Binder design review: an XRE family regulator from Conexibacter

The target was an XRE family transcriptional regulator from Conexibacter, or possibly one domain of it. Its binding site spanned several helices and adjoining loops.

Target sequence: MAEPLHRERRALAIAVRELRARRALKQEEVGEAAGLGRNYLTTLESGRTNPSFDALVRIASGLGVPLSELTRIYEERLDD

Starting minibinder, 91 residues: SLRERRDELIAIGYALLRPIRLADEGRLSMAEIQAVIDYLTRLIEDNKAAAGEENPEAANEPPDTVASISGALRDFREARGYFRRQLAALA

In silico complex, binder last:
Amino acid sequence: MAEPLHRERRALAIAVRELRARRALKQEEVGEAAGLGRNYLTTLESGRTNPSFDALVRIASGLGVPLSELTRIYEERLDD
Amino acid sequence: SLRERRDELIAIGYALLRPIRLADEGRLSMAEIQAVIDYLTRLIEDNKAAAGEENPEAANEPPDTVASISGALRDFREARGYFRRQLAALA
């Protein structure tokens, strides 16, 4: 059996990485801007954590996008 | 089991991202937003005991699983607040 929530963690990791790359931002820059710490995005983008709702709101803000844009890309990657 | 409960609640957290997006895009009716609020209210109430909010569990319960469930309920309360604000904005 696949580990629970693997597809969801992967899709979210990809969505965050794609938006961060689009903005030419480093993981540490987004983590700092979000108030989540220097290594948070490394862990998130590796698919190893399930972020809280507050963390997702802060990450979207740190990426400079509305939360709906992050979730739109997330939904697209779930279908992959 | 408590771990299965945790996993189910985290999965619901991910499932909420779609109605959040639709509400942001103005694509949910007031009735649909209210239905999400009511669902989250019931979900929170049904899981308070598993989160340790009503009765501290004995040492048998894994503390990280209980903490994960408590975190999920916190997320549901925050999401419910978001949907309440969306509803108020449409009124």

At the start, binder helix 1 lay across target L5, N50, L56, T71 and Y74 and reached toward S68, R72 and E75. Binder helix 3 met target S52, F53 and D54.

All structures and outcomes here came from computational prediction, and none from an experiment. Each mutant was built on and compared with the best design so far, called the reference. Mutations and residues below belong to the binder unless marked as the target's.

1. A79M was tried, and predicted binding rose sharply. On helix 3, alanine had only grazed target F53, whereas methionine packed against it. The longer, flexible nonpolar side chain probably filled space beside the ring. D24 also gained a hydrogen bond to the backbone of target S68. This mutant became the reference.

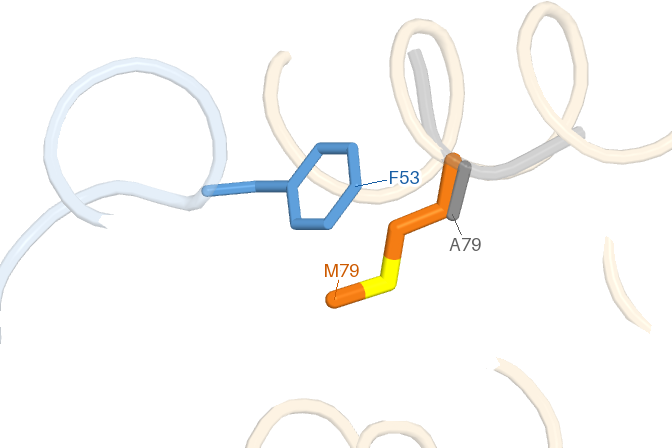
A79M beside target F53, with the old side chain gray, the new one orange and the target blue. These views use one predicted model apiece and draw its polar contacts as dashes; a bond that most other predictions lack is treated as absent in the text.

2. With Y14F, the reference was expected to remain the better binder. Phenylalanine kept this helix 1 position against target E8, N50 and Y74, but lacked the hydroxyl that had hydrogen-bonded to N50. D7 also lost contact with target P4. A polar group seemed useful in this partly polar patch, and tyrosine stayed.

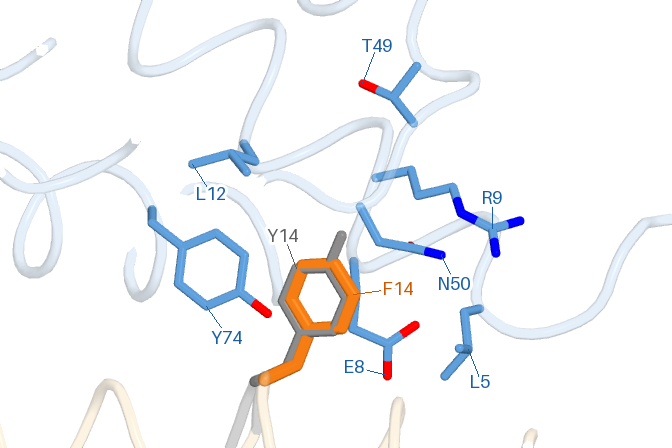
Y14F among target L5, E8, N50 and Y74.

3. The predicted affinity of Y14L+R21S+E25S sank far below the reference, and the binder could not be placed reliably. These helix 1 mutations removed the hydrogen bond from Y14 to target N50 and the salt bridge from R21 to target E75, and shortened the side chain resting on target S68. Weakening both ends of the contact strip may have been too much, though no single cause was isolated.

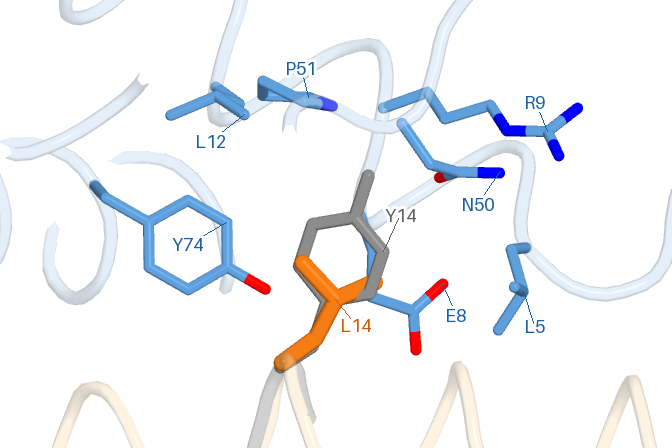
Y14L with target E8, N50 and Y74 nearby.

4. Y14N left predicted binding basically where it was. Asparagine touched only target E8, giving up the N50 hydrogen bond and Y74 packing, while loop residue D64 gained contacts with target L36 and Y40. The hydrogen bond was therefore not indispensable. Asparagine's polarity or the added loop contacts may have compensated. The mutation was not kept.

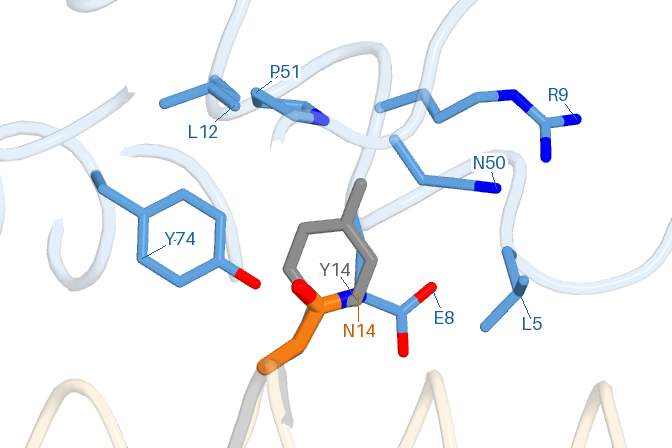
Y14N near target E8, N50 and Y74.

5. The modeled complex suggested that I20M+D75M+E78H did not appreciably change binding. M20 met target F53 and L67 as isoleucine had. On helix 3, M75 lost aspartate's hydrogen bond to the backbone of target F53, while H78 replaced a like-charge approach to target D54 with a hydrogen bond. Gain and loss may have cancelled, and the reference stood.

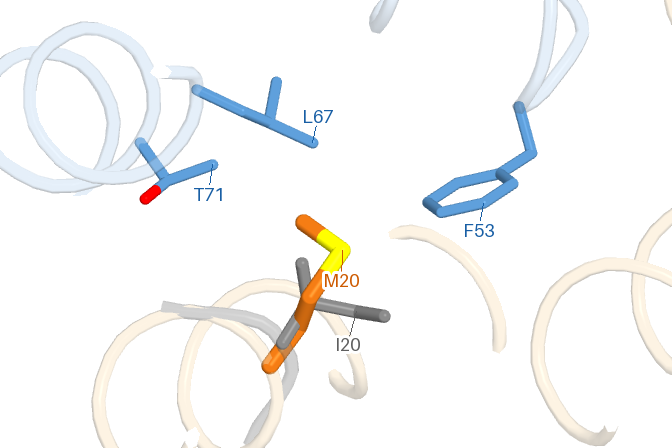
I20M beside target F53, L67 and T71.

6. I20V+R21T+D64E was tried, and binding rose, per the model. Threonine traded arginine's salt bridge for hydrogen bonds to target T71 and E75. V20 still reached target F53 and L67, and Y82 gained contact with target L67. Neither acid at loop position 64 made a steady contact. Shorter helix 1 side chains may have allowed a closer fit, but the mutations were not separated. All three joined A79M in the reference.

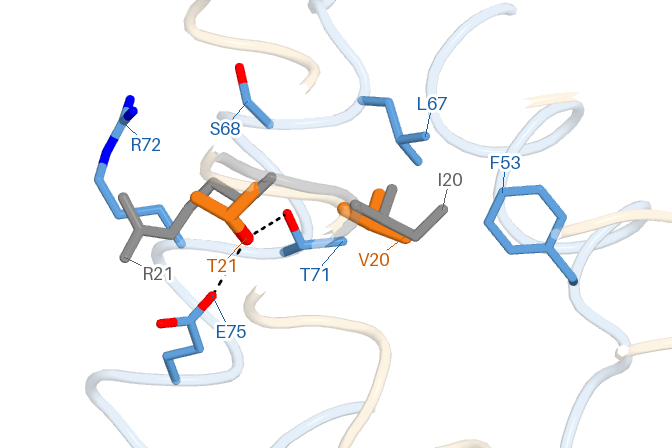
R21T and I20V facing target F53, L67, T71, R72 and E75.

7. Against Y14P+L17Y+D24Q, the reference was predicted to be much the better binder. P14 retained only target E8, Y17 kept leucine's partners, and Q24 held target S68 but lost L67. Proline lacks a backbone amide hydrogen and may have distorted helix 1. Extra bulk at 17 or the reduced hydrogen bonding at 24 could also have contributed.

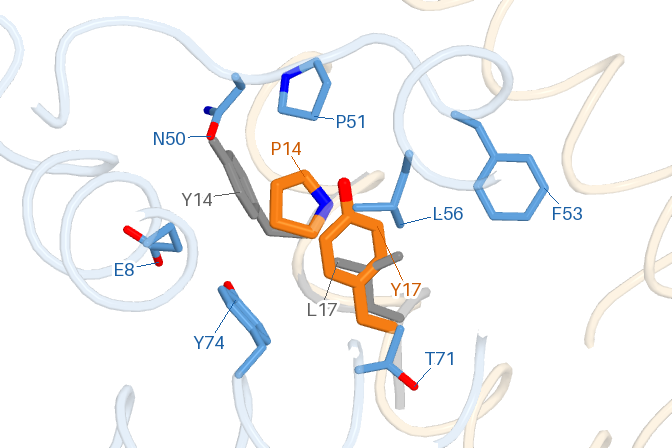
L17Y and Y14P with target E8, N50, L56, T71 and Y74.

8. The computed affinity of D75N stayed about level with the reference. Asparagine preserved both the contact with target S52 and the hydrogen bond to the backbone of target F53. This suggested that a short hydrogen-bonding side chain mattered more here than a negative charge. Aspartate was retained.

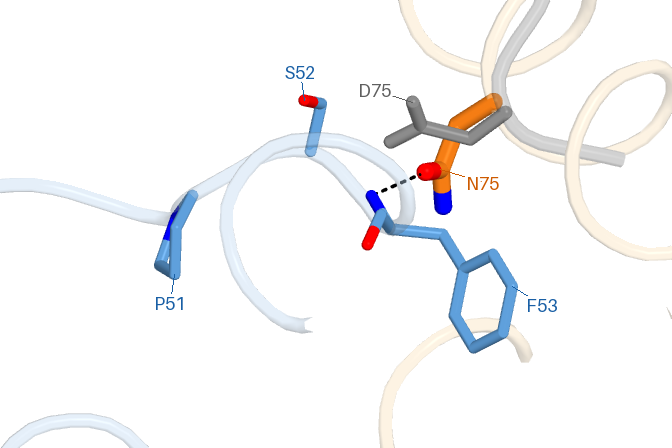
D75N next to target P51, S52 and F53.

9. T21N+D24S+E25Y pushed predicted binding far downward, leaving no trustworthy docked arrangement. In the reference, T21 had hydrogen-bonded to target T71 and E75, D24 had done so to target L67 and S68, and E25 had formed a salt bridge with target R72. Changing reach and removing two negative charges together probably dismantled this polar network.

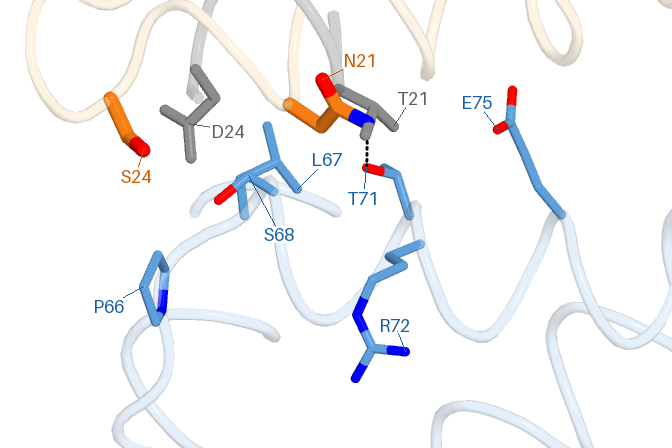
T21N and D24S near target L67, S68, T71, R72 and E75.

10. Modeling suggested that Y14Q+V20I+E25F greatly loosened binding, and the binder's placement became uncertain. Isoleucine at 20 had been accommodated in earlier designs. The likelier causes were thus the loss of the Y14 ring beside target Y74, the loss of the E25 charge beside target R72, or both.

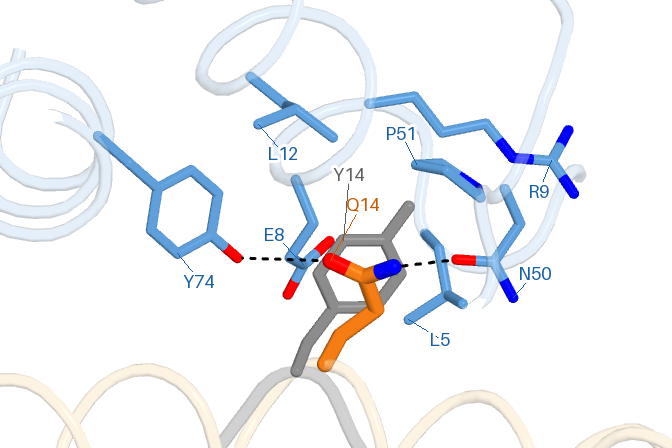
Y14Q among target L5, E8, N50 and Y74.

11. Y82L was tried, and predicted binding dropped steeply. The helix 3 tyrosine had lain against target F53 and L67, whereas leucine yielded no dependable complex. Being nonpolar was apparently not enough at this position, which seemed to need the reach and broad face of an aromatic ring.

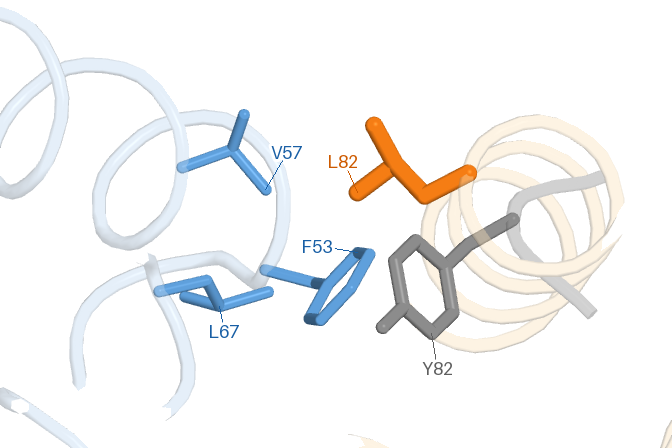
Y82L laid onto the reference pose, with target F53, V57 and L67.

12. The reference was expected to bind far better than D75W+M79Y+Y82T. W75 reached target F53 and L67 but lacked aspartate's hydrogen bond, and positions 79 and 82 lost steady contact altogether. On helix 1, R18 lost its salt bridge and T21 its hydrogen bond to target E75. One large ring apparently could not replace three well-placed helix 3 side chains.

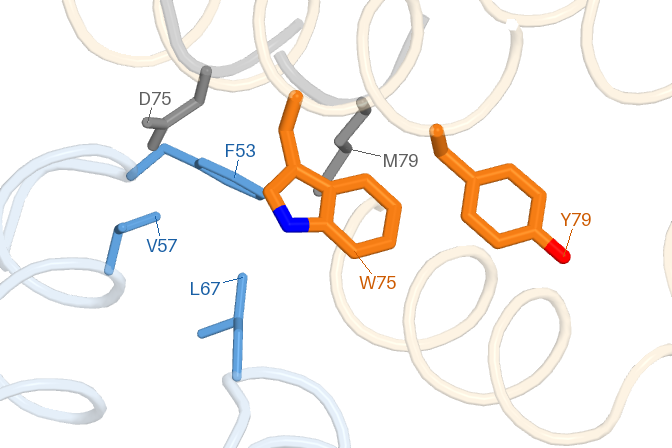
D75W and M79Y with target F53, V57 and L67, the old binder laid onto the new pose.

13. The modeled affinity of D24L fell below the reference. Leucine still touched target L67 and S68 but could not hydrogen-bond to their backbone or to the serine hydroxyl. V20 and Y82 also lost contact with target L67. Aspartate is well suited to capping exposed backbone amides at the start of a helix, which was probably its role here.

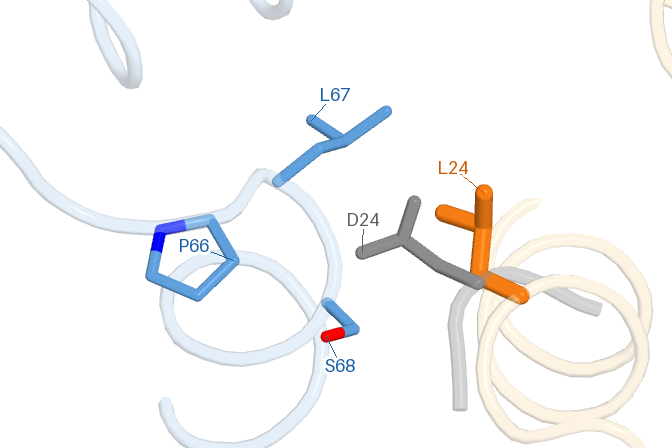
D24L beside target P66, L67 and S68.

14. On its own, Y14L moved predicted binding downward. Leucine met only target E8, losing L5, Y74 and both the packing and the hydrogen bond at N50. Asparagine had made equally sparse contact without penalty in an earlier reference, so lost packing was an incomplete explanation. As with phenylalanine, a wholly nonpolar side chain seemed a poor match.

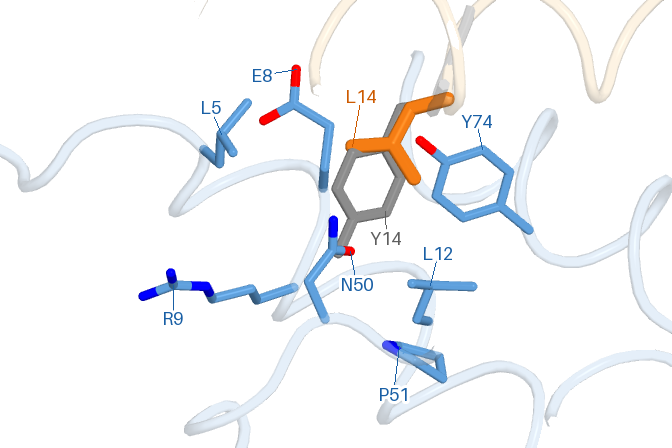
Y14L among target L5, E8, N50 and Y74.

15. The modeled complex suggested that Y82W tightened binding. Tryptophan kept tyrosine's partners, target F53 and L67, and its larger ring probably covered them more fully, consistent with the loss seen for leucine. Loop residue E64 also gained packing with target L36 and Y40, and a hydrogen bond from its backbone to that tyrosine. Y82W was carried into the reference.

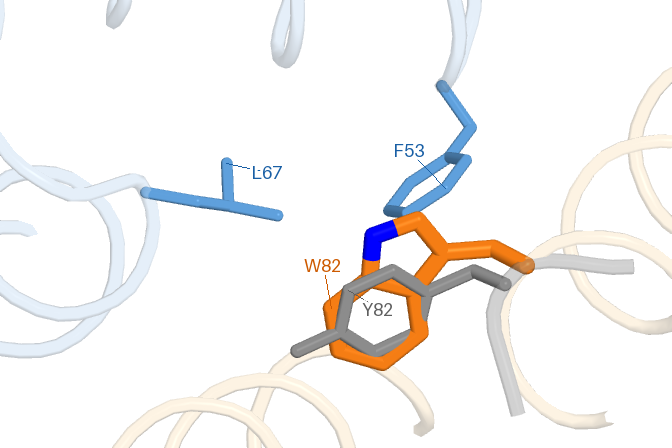
Y82W against target F53 and L67.

16. T21R+D24E+T65N was tried, and binding held steady, per the model. R21 restored its salt bridge to target E75 in place of threonine's hydrogen bonds, and E24 kept aspartate's hydrogen bonds. In the loop, N65 hydrogen-bonded to target Y40 and T49, where threonine had only touched T49. E25, however, lost its salt bridge to target R72. These exchanges may have balanced, and none was kept.

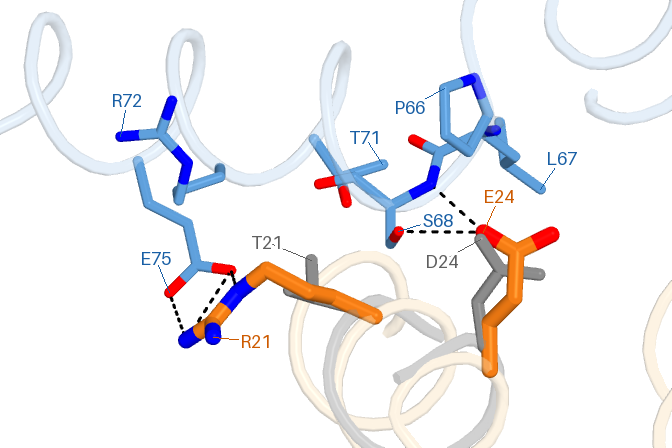
T21R and D24E facing target L67, S68, T71, R72 and E75.

17. With T21R+R27E+D75N, the reference was predicted to remain by far the stronger binder. The binder shifted, leaving R21 only brushing target E75 and N75 without the hydrogen bond to target F53. R27E, in a loop, was the only mutation not previously tolerated, yet it removed a like-charge approach to target R72. The contacts did not explain the shift, and the combination may have been responsible.

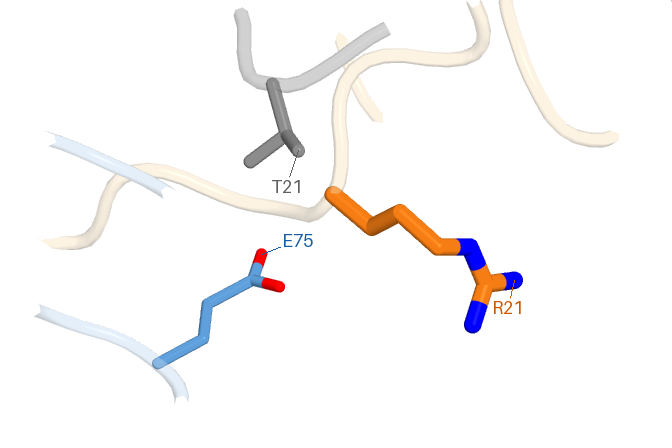
T21R near target E75, with the old binder laid onto the new pose.

18. P63Q drove predicted binding sharply downward, and no reliable placement emerged. This loop proline had made only glancing contact with target S52, too little to explain the loss. Its rigid backbone may instead have organized the neighboring residues 64 to 66 for contact with the target.

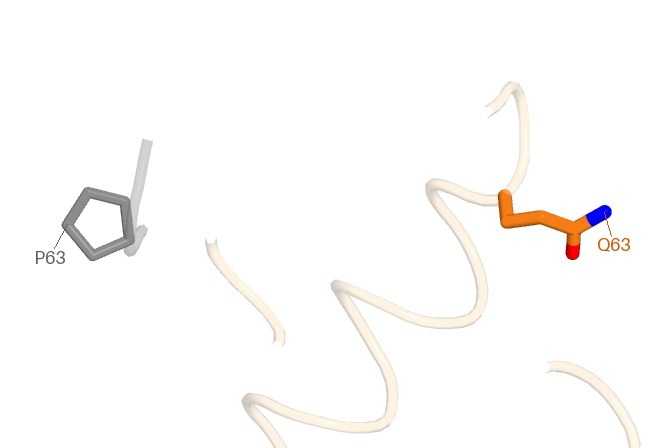
P63Q laid onto the reference pose, with no target residue close enough to be drawn.

The best design overall was mutant 15, which carried I20V+R21T+D64E+A79M+Y82W relative to the start. It was predicted to bind far better than the starting design, with a confidently modeled interface.

Final sequence: SLRERRDELIAIGYALLRPVTLADEGRLSMAEIQAVIDYLTRLIEDNKAAAGEENPEAANEPPETVASISGALRDFREMRGWFRRQLAALA

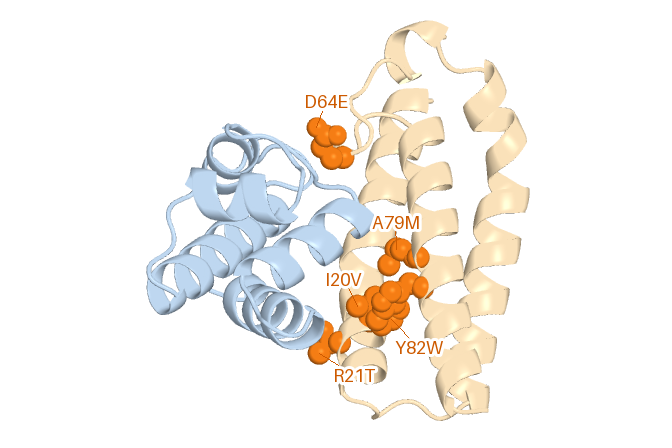
The final complex, with the target pale blue, the binder pale orange and the side chains that differ from the start as orange spheres.

The predictions favored generous nonpolar coverage of target F53 and L67. The clearest evidence came from single mutations, which supported methionine at 79 and a large aromatic at 82, with tryptophan the best of those tried. L17 and V20 completed this core from helix 1, although neither position was varied alone.

Around the core, the predictions favored polar side chains matched to their partners. Position 24 suited a carboxylate facing the backbone of target L67 and S68, and position 75 accepted aspartate or asparagine against the backbone of target F53. Tyrosine at 14 combined packing with a hydrogen bond to target N50, and asparagine matched it in one background. R18, T21 and E25 engaged target T71, R72 and E75, though threonine's advantage was never isolated. P63 appeared to support the loop that met target Y40, T49, N50 and S52.

The models disfavored a wholly nonpolar residue at 14, leucine at 24 or 82, and glutamine in place of P63. Evidence from combined mutants also argued against proline within helix 1, stripping several of that helix's polar contacts at once, and replacing positions 75, 79 and 82 together.